The surface this nanobody covers has two parts: a largely hydrophobic patch formed by helices, and a polar rim of loops and strands beside it. It belongs to a SUF system NifU family Fe-S cluster assembly protein from a Hydrogenedentes bacterium.

Target: MADSRNLYEQVILDHNKNPRNYGKPAAADTIIDGLNPLCGDSFKIYVAFQNDVIECLHFEGDGCALSKASASLMTVLLEGKTREAALELEEALAAMLKSSPDTPVDESILGPLAAFSGVREYPTRIKCVMVAWQALAAAFSNRR

Starting nanobody: EVQLVESGGGLVQAGGSLRLSCVASGIITLVGKLAWYRQPPGNERDWVATIAGSITNYADSVKGRFTVSRDNAKNTLYLQMNSLEPEDTATYYCWDLLYNIWGQGTLVTVSS

Modelled complex:
Amino acid sequence: MADSRNLYEQVILDHNKNPRNYGKPAAADTIIDGLNPLCGDSFKIYVAFQNDVIECLHFEGDGCALSKASASLMTVLLEGKTREAALELEEALAAMLKSSPDTPVDESILGPLAAFSGVREYPTRIKCVMVAWQALAAAFSNRR
Amino acid sequence: EVQLVESGGGLVQAGGSLRLSCVASGIITLVGKLAWYRQPPGNERDWVATIAGSITNYADSVKGRFTVSRDNAKNTLYLQMNSLEPEDTATYYCWDLLYNIWGQGTLVTVSS
């Protein structure tokens, strides 16, 4: 699929330049800090729940292009999902990023997160992609 | 090329119903936040409804009459429009917030 690489590059660029759900919302149940000192990433993640469903998911802060795009995608993909679905997707993303760059990516599971598959060639950049996801997963697992 | 394609528009009498569909072609899956907008003749594009996972939101003018939904197996977004009024006459567009892409639109005309 020659067109998928170009699409994924555009998604990363767009989410970095025009981050979704950016800024402090009117109300949040929980505020989560995401830090990656290696790249200087520092995010606040704002979550509000309706029962077990993520009703609102916003973020703000500073980071490299990959961390910002990843956080933006996270908010769009997880809004309206359960905590369990969020943890499952985080686990799938982490597993893909740790796999060999030659390992085919299952786009049926990862969807647009397949955009980060090329990051596998740059292990220090994996942390940039995962900062917001790992912070959220830790908070959802009641681990601090 | 990636595109969204709306269908289901047409002419309907006031009080009637229509169901609009929006399907993605190409390599994308509709997994993020999706919206319906409409553009009445001679006017600007107005927000109608948004769906993100199980969370839906509606413009006040359509609450109780319109229902947004999606079928993940068919990669399709729907808008069920009931109790249609002449003021609902517009070209209806779907928008994928994640990919920032719009469909070409489907015309709905509601006659008195």

Numbering is sequential along each chain, and every swap is in the binder. All structures and binding effects here come from calculation, not experiment. Each variant is built from and compared with the working design, the best so far.

True or false: Ala52→Val + Ile55→Leu is predicted to bind less tightly than the starting design.

Result: True, by a wide margin. Both CDR2 positions keep their partners, 52 against target Glu79 and 55 against target Val53, Glu55 and Gly80. Binder Ser54 loses its hydrogen bonds to target Gly80, though that need not be the cause.

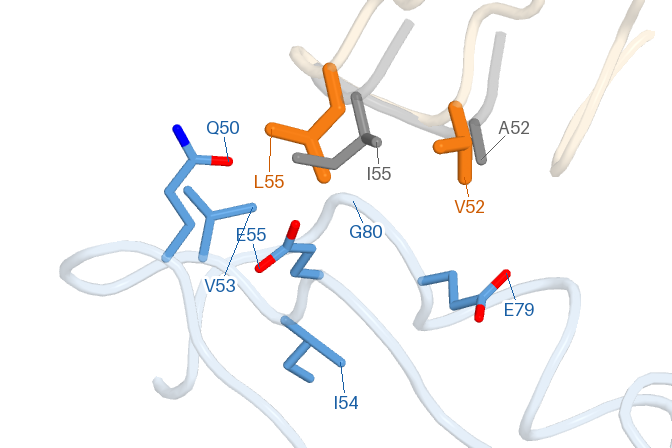
Ala52→Val + Ile55→Leu near target Glu79 and Val53, with old side chains gray, new ones orange and target residues blue. Dashes in these pictures mark polar contacts in a single prediction; the discussion ignores those that don't recur across predictions.

Up, down or flat: predicted binding after Ala52→Leu + Ile55→Leu?

Result: Far down. The variant has no reliable placement on the target. Leucine may be too large where alanine meets target Glu79.

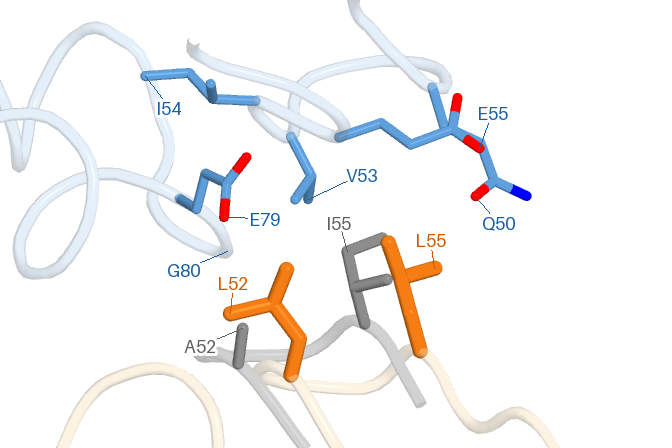
Ala52→Leu + Ile55→Leu near target Val53, Glu55 and Glu79.

Would you expect Ile28→Pro + Lys33→Arg + Ile55→Leu to be a predicted improvement?

Result: Yes, and it becomes the working design. In CDR1, Arg33 keeps lysine's salt bridge to target Glu79, and Pro28 grazes target Glu107 where isoleucine grazed Leu7. Leu55 keeps its partners, while binder Ile27 leaves target Ser4 and Leu7. No single swap can claim the gain.

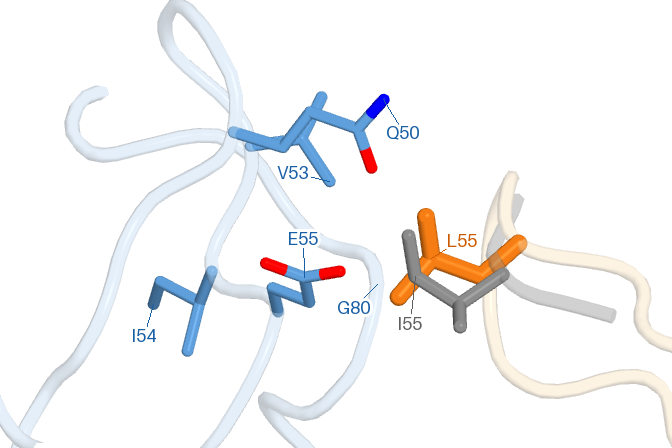
Ile55→Leu beside target Val53, Glu55 and Gly80.

Is Gly26→Tyr + Leu55→Tyr worth synthesizing for tighter binding?

Result: No, it is predicted to bind far worse. CDR1's Gly26 brushes target Leu7, but tyrosine finds no lasting partner. Tyr55 keeps target Glu55 and loses Val53 and Gly80, suggesting that a ring fits these strands poorly.

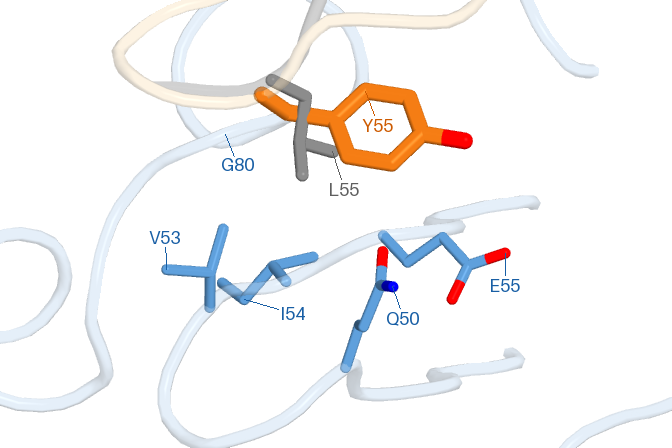
Leu55→Tyr beside target Val53, Glu55 and Gly80.

True or false: Arg33→Gly + Ala52→Leu weakens predicted binding.

Result: True, greatly. No dependable pose emerges. Both positions face target Glu79, and glycine cannot supply the salt bridge.

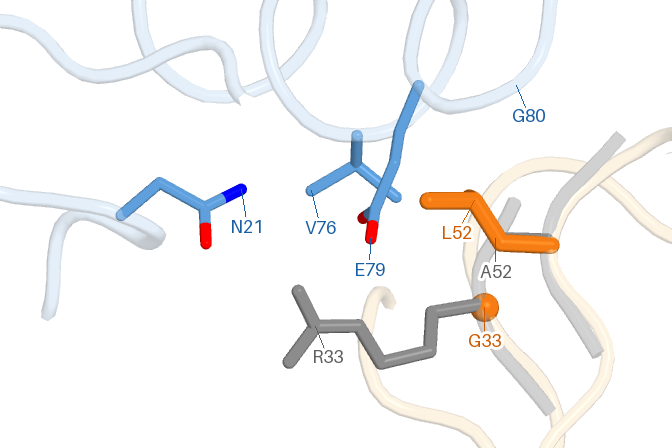
Arg33→Gly + Ala52→Leu near target Glu79, with the variant laid onto the earlier design's pose.

Up, down or flat: predicted binding after Gly53→Lys + Leu55→Arg?

Result: Sharply down, with the docking uncertain. Binder Gly53 lies lightly against target Glu79, Gly80 and Lys81. Two long, charged side chains may crowd this rim despite the acids nearby.

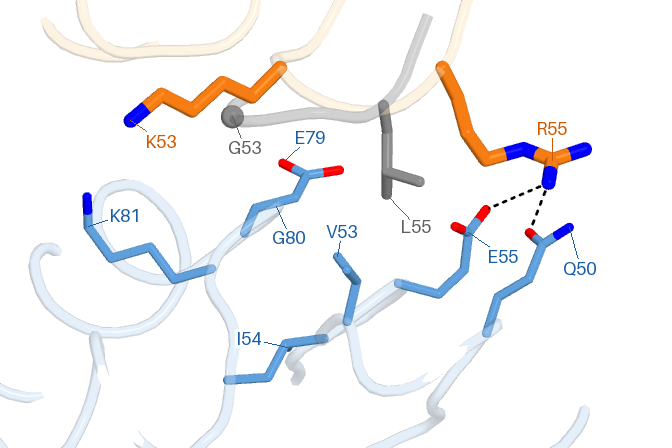
Gly53→Lys + Leu55→Arg near target Glu55, Glu79 and Lys81.

Could you tell me whether Leu98→Ile + Tyr99→Trp is predicted to improve on the working design?

Result: No, it is roughly equal and is not kept. In CDR3, Ile98 retains the backbone hydrogen bonds to target His15 and Arg20 but loses Leu73. Trp99 adds target Tyr8 and Pro112 to Leu7 and Val11. The patch seems to accept different hydrophobic shapes.

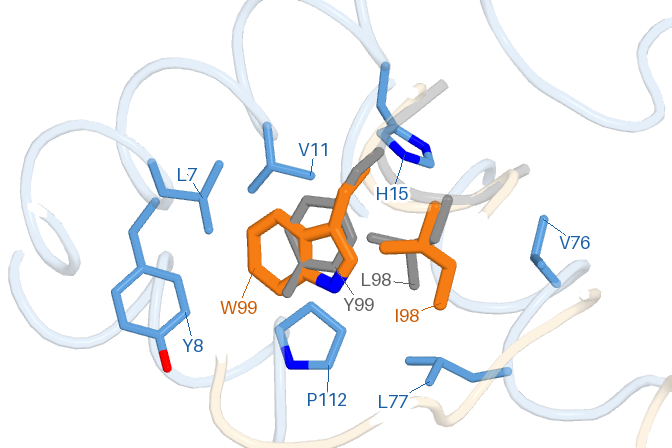
Leu98→Ile + Tyr99→Trp against target Leu7, Val11, Val76 and Pro112.

Is Ala52→Val + Leu97→Gln worth making?

Result: Likely so; predicted binding improves and both swaps stay. CDR3's Gln97 keeps leucine's contacts with target Arg20 and Val76, and its amide adds a hydrogen bond to Asn21, a plausible source of the gain. Val52 rests on target Glu79. Binder Val31 leaves target Pro112, and Ser54 again loses its bonds to Gly80, so those bonds appear dispensable. Val52 and Leu55 now work together, leaving their earlier failure unexplained.

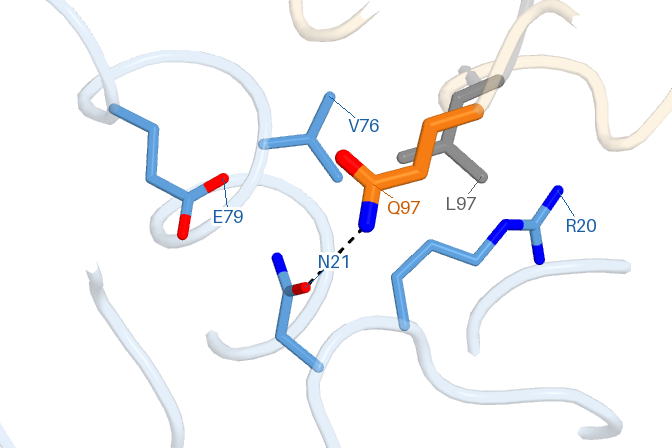
Leu97→Gln beside target Arg20, Asn21 and Val76.

True or false: Val31→Ile + Leu34→Gln is predicted to bind less tightly.

Result: False; it binds more tightly in the model and becomes the working design. CDR1's position 31 shifts from target Leu77 to Pro112, staying on hydrophobic ground. Position 34 has no persistent contact either way, and binder Val2 leaves target Leu7. The contacts do not clearly explain the gain.

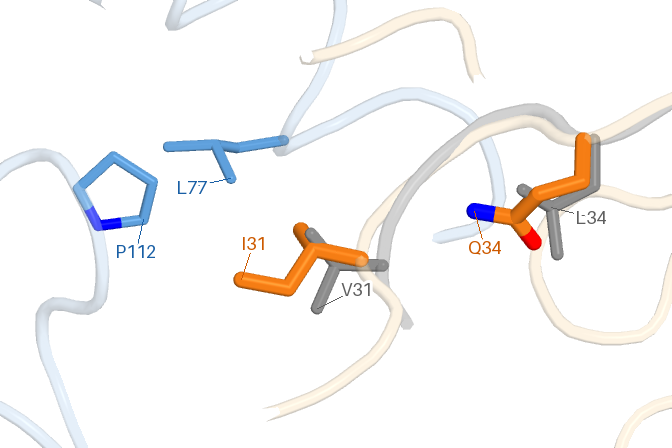
Val31→Ile + Leu34→Gln with target Leu77 and Pro112.

Up, down or flat: predicted binding after Gly32→Arg + Tyr99→His?

Result: Far down, without a trustworthy pose. CDR1's Gly32 skims target Val76, and Tyr99 lies on target Leu7 and Val11. Charge or added polarity probably suits neither spot.

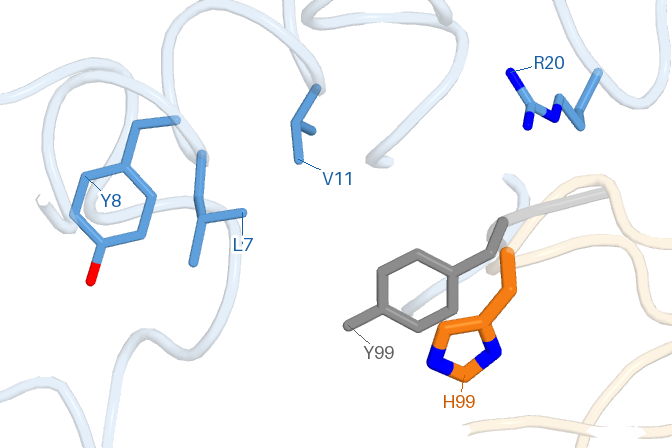
Tyr99→His near target Leu7, Tyr8 and Val11.

Would you expect Arg33→Tyr + Tyr99→Phe to be a predicted improvement?

Result: No, it is a large step backward. Phe99 keeps target Leu7 and Val11 and adds Tyr8, and binder Val2 regains Leu7. Tyr33, however, only grazes target Glu79, making the lost salt bridge the likelier cause.

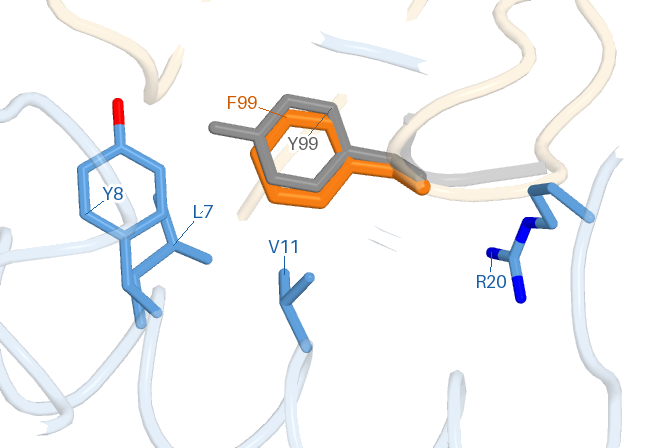
Tyr99→Phe near target Leu7, Tyr8 and Val11.

Is Pro28→Leu + Ile31→Ser + Gly32→Asp worth synthesizing?

Result: No, predicted binding is much worse and the placement unresolved. In the working design, Pro28 rests on target Tyr8 and Ile31 on target Pro112. Serine and aspartate may be too polar for this patch.

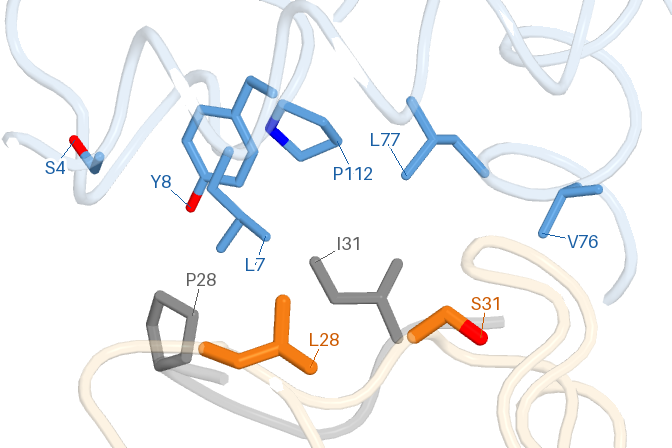
Pro28→Leu + Ile31→Ser near target Tyr8, Leu77 and Pro112.

True or false: Arg33→Lys + Leu98→Phe loosens predicted binding.

Result: False; it is about equal, and the working design stands. Lysine preserves the bridge to target Glu79. Phe98 keeps leucine's contacts and adds packing against target Tyr8, His15 and Leu73, yet the wider coverage brings no net gain.

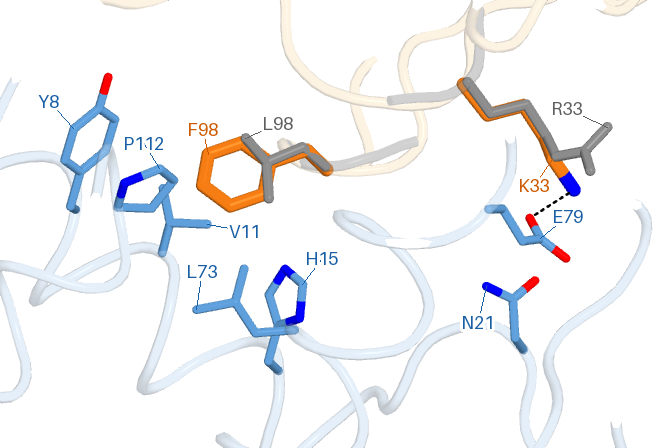
Arg33→Lys + Leu98→Phe with target Glu79, Tyr8, His15 and Leu73.

Up, down or flat: predicted binding after Arg33→Gly + Leu55→Val + Tyr99→Arg?

Result: Steeply down, with no settled pose. The swaps remove the partner for target Glu79, shorten the side chain on target Val53, and put a charge where tyrosine meets target Leu7 and Val11. Any could contribute.

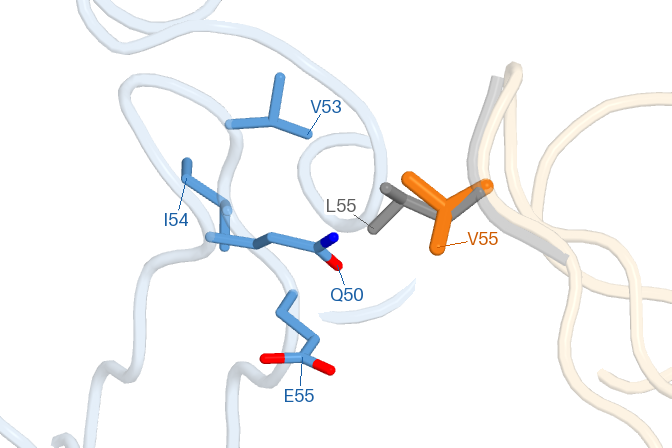
Leu55→Val near target Val53 and Glu55, with the variant laid onto the earlier design's pose.

Could you tell me whether Arg33→Phe + Tyr99→Arg is predicted to be an improvement?

Result: No, it is far worse and cannot be placed reliably. Exchanging ring and charge probably mismatches both sites, since target Glu79 is acidic and target Leu7 and Val11 are hydrophobic.

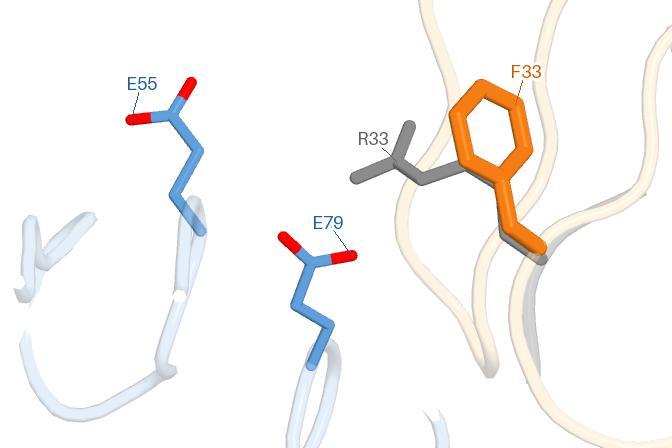
Arg33→Phe near target Glu55 and Glu79, with the variant laid onto the earlier design's pose.

Is Arg33→Tyr + Gly53→Gln worth making?

Result: No, it is expected to bind far worse. Gln53 presses on target Gly80, which glycine only brushes, but Tyr33 again gives up the bridge to target Glu79. Every variant lacking a positive charge at 33 falls sharply, though each carries other swaps.

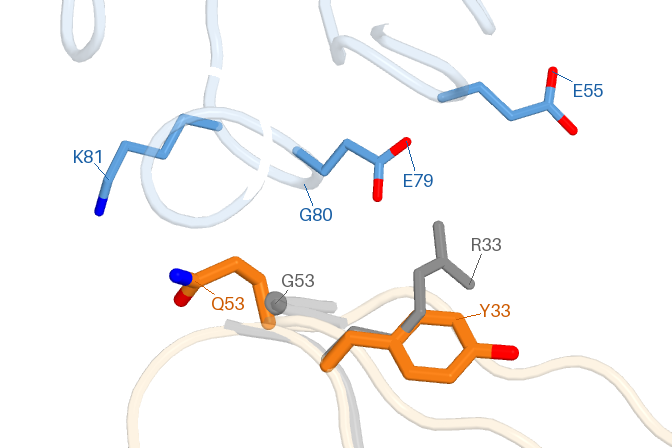
Arg33→Tyr + Gly53→Gln near target Glu79 and Gly80.

True or false: Val52→Asn + Asn100→Asp lowers predicted affinity.

Result: True, by a lot. Asn52 trades packing against target Glu79 for a hydrogen bond to its backbone, which may not repay the cost of shedding water. CDR3's position 100 only skims target Arg20, and aspartate forms no salt bridge there.

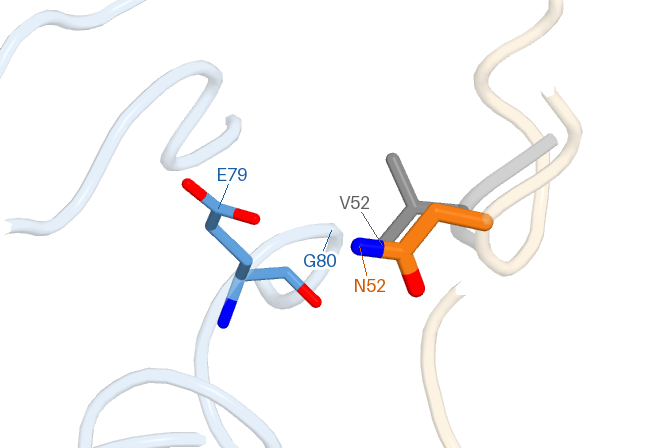
Val52→Asn beside target Glu79 and Gly80.

Up, down or flat: predicted binding after Leu55→Arg + Gln97→Lys?

Result: Far down. Lys97 keeps glutamine's contacts and adds a salt bridge to target Glu79, while Arg55 stays on target Val53 but loses Glu55. Arginine at 55 appears in two large drops, making it a suspect, though Lys97 could also compete with binder Arg33.

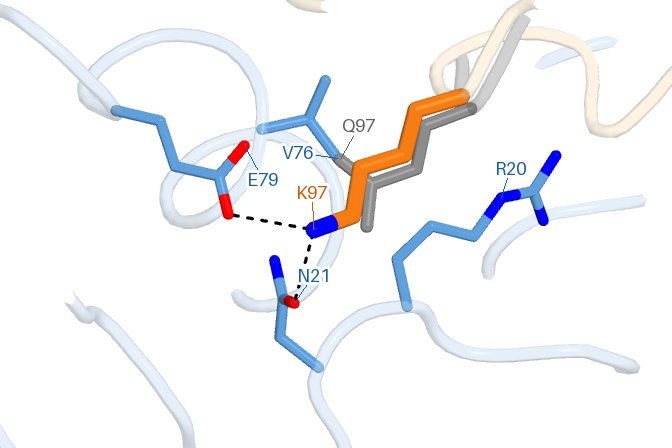
Gln97→Lys beside target Arg20, Asn21 and Glu79.

The best design carries Ile28→Pro + Val31→Ile + Lys33→Arg + Leu34→Gln + Ala52→Val + Ile55→Leu + Leu97→Gln. It is predicted to bind far better than the start, with a confidently modelled interface.

Final nanobody: EVQLVESGGGLVQAGGSLRLSCVASGIPTLIGRQAWYRQPPGNERDWVATIVGSLTNYADSVKGRFTVSRDNAKNTLYLQMNSLEPEDTATYYCWDQLYNIWGQGTLVTVSS

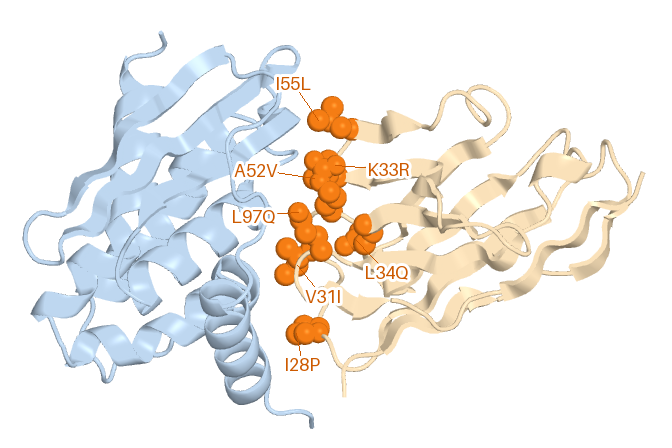
The final complex, with the target pale blue, the binder pale orange and side chains that differ from the start as orange spheres.

On the helical patch, the predictions favor hydrophobic binder residues: Pro28 on target Tyr8, Ile31 on Pro112, Leu98 on Val11, Val76 and Pro112, and an aromatic at 99 on Leu7 and Val11. Extra bulk at 98 or 99 shows no net benefit.

Along the rim, they favor arginine or lysine at binder 33 for target Glu79, a small nonpolar residue at 52, and leucine at 55 against target Val53 and Glu55. Glutamine at 97 reaches target Asn21, while the backbone of 97 and 98 bonds to target Arg20 and His15.

Judging from combined swaps, the changes to avoid are removing the charge at 33, replacing the glycines at 32 and 53, adding polarity at 31, 52 or 99, and placing leucine at 52 or tyrosine or arginine at 55.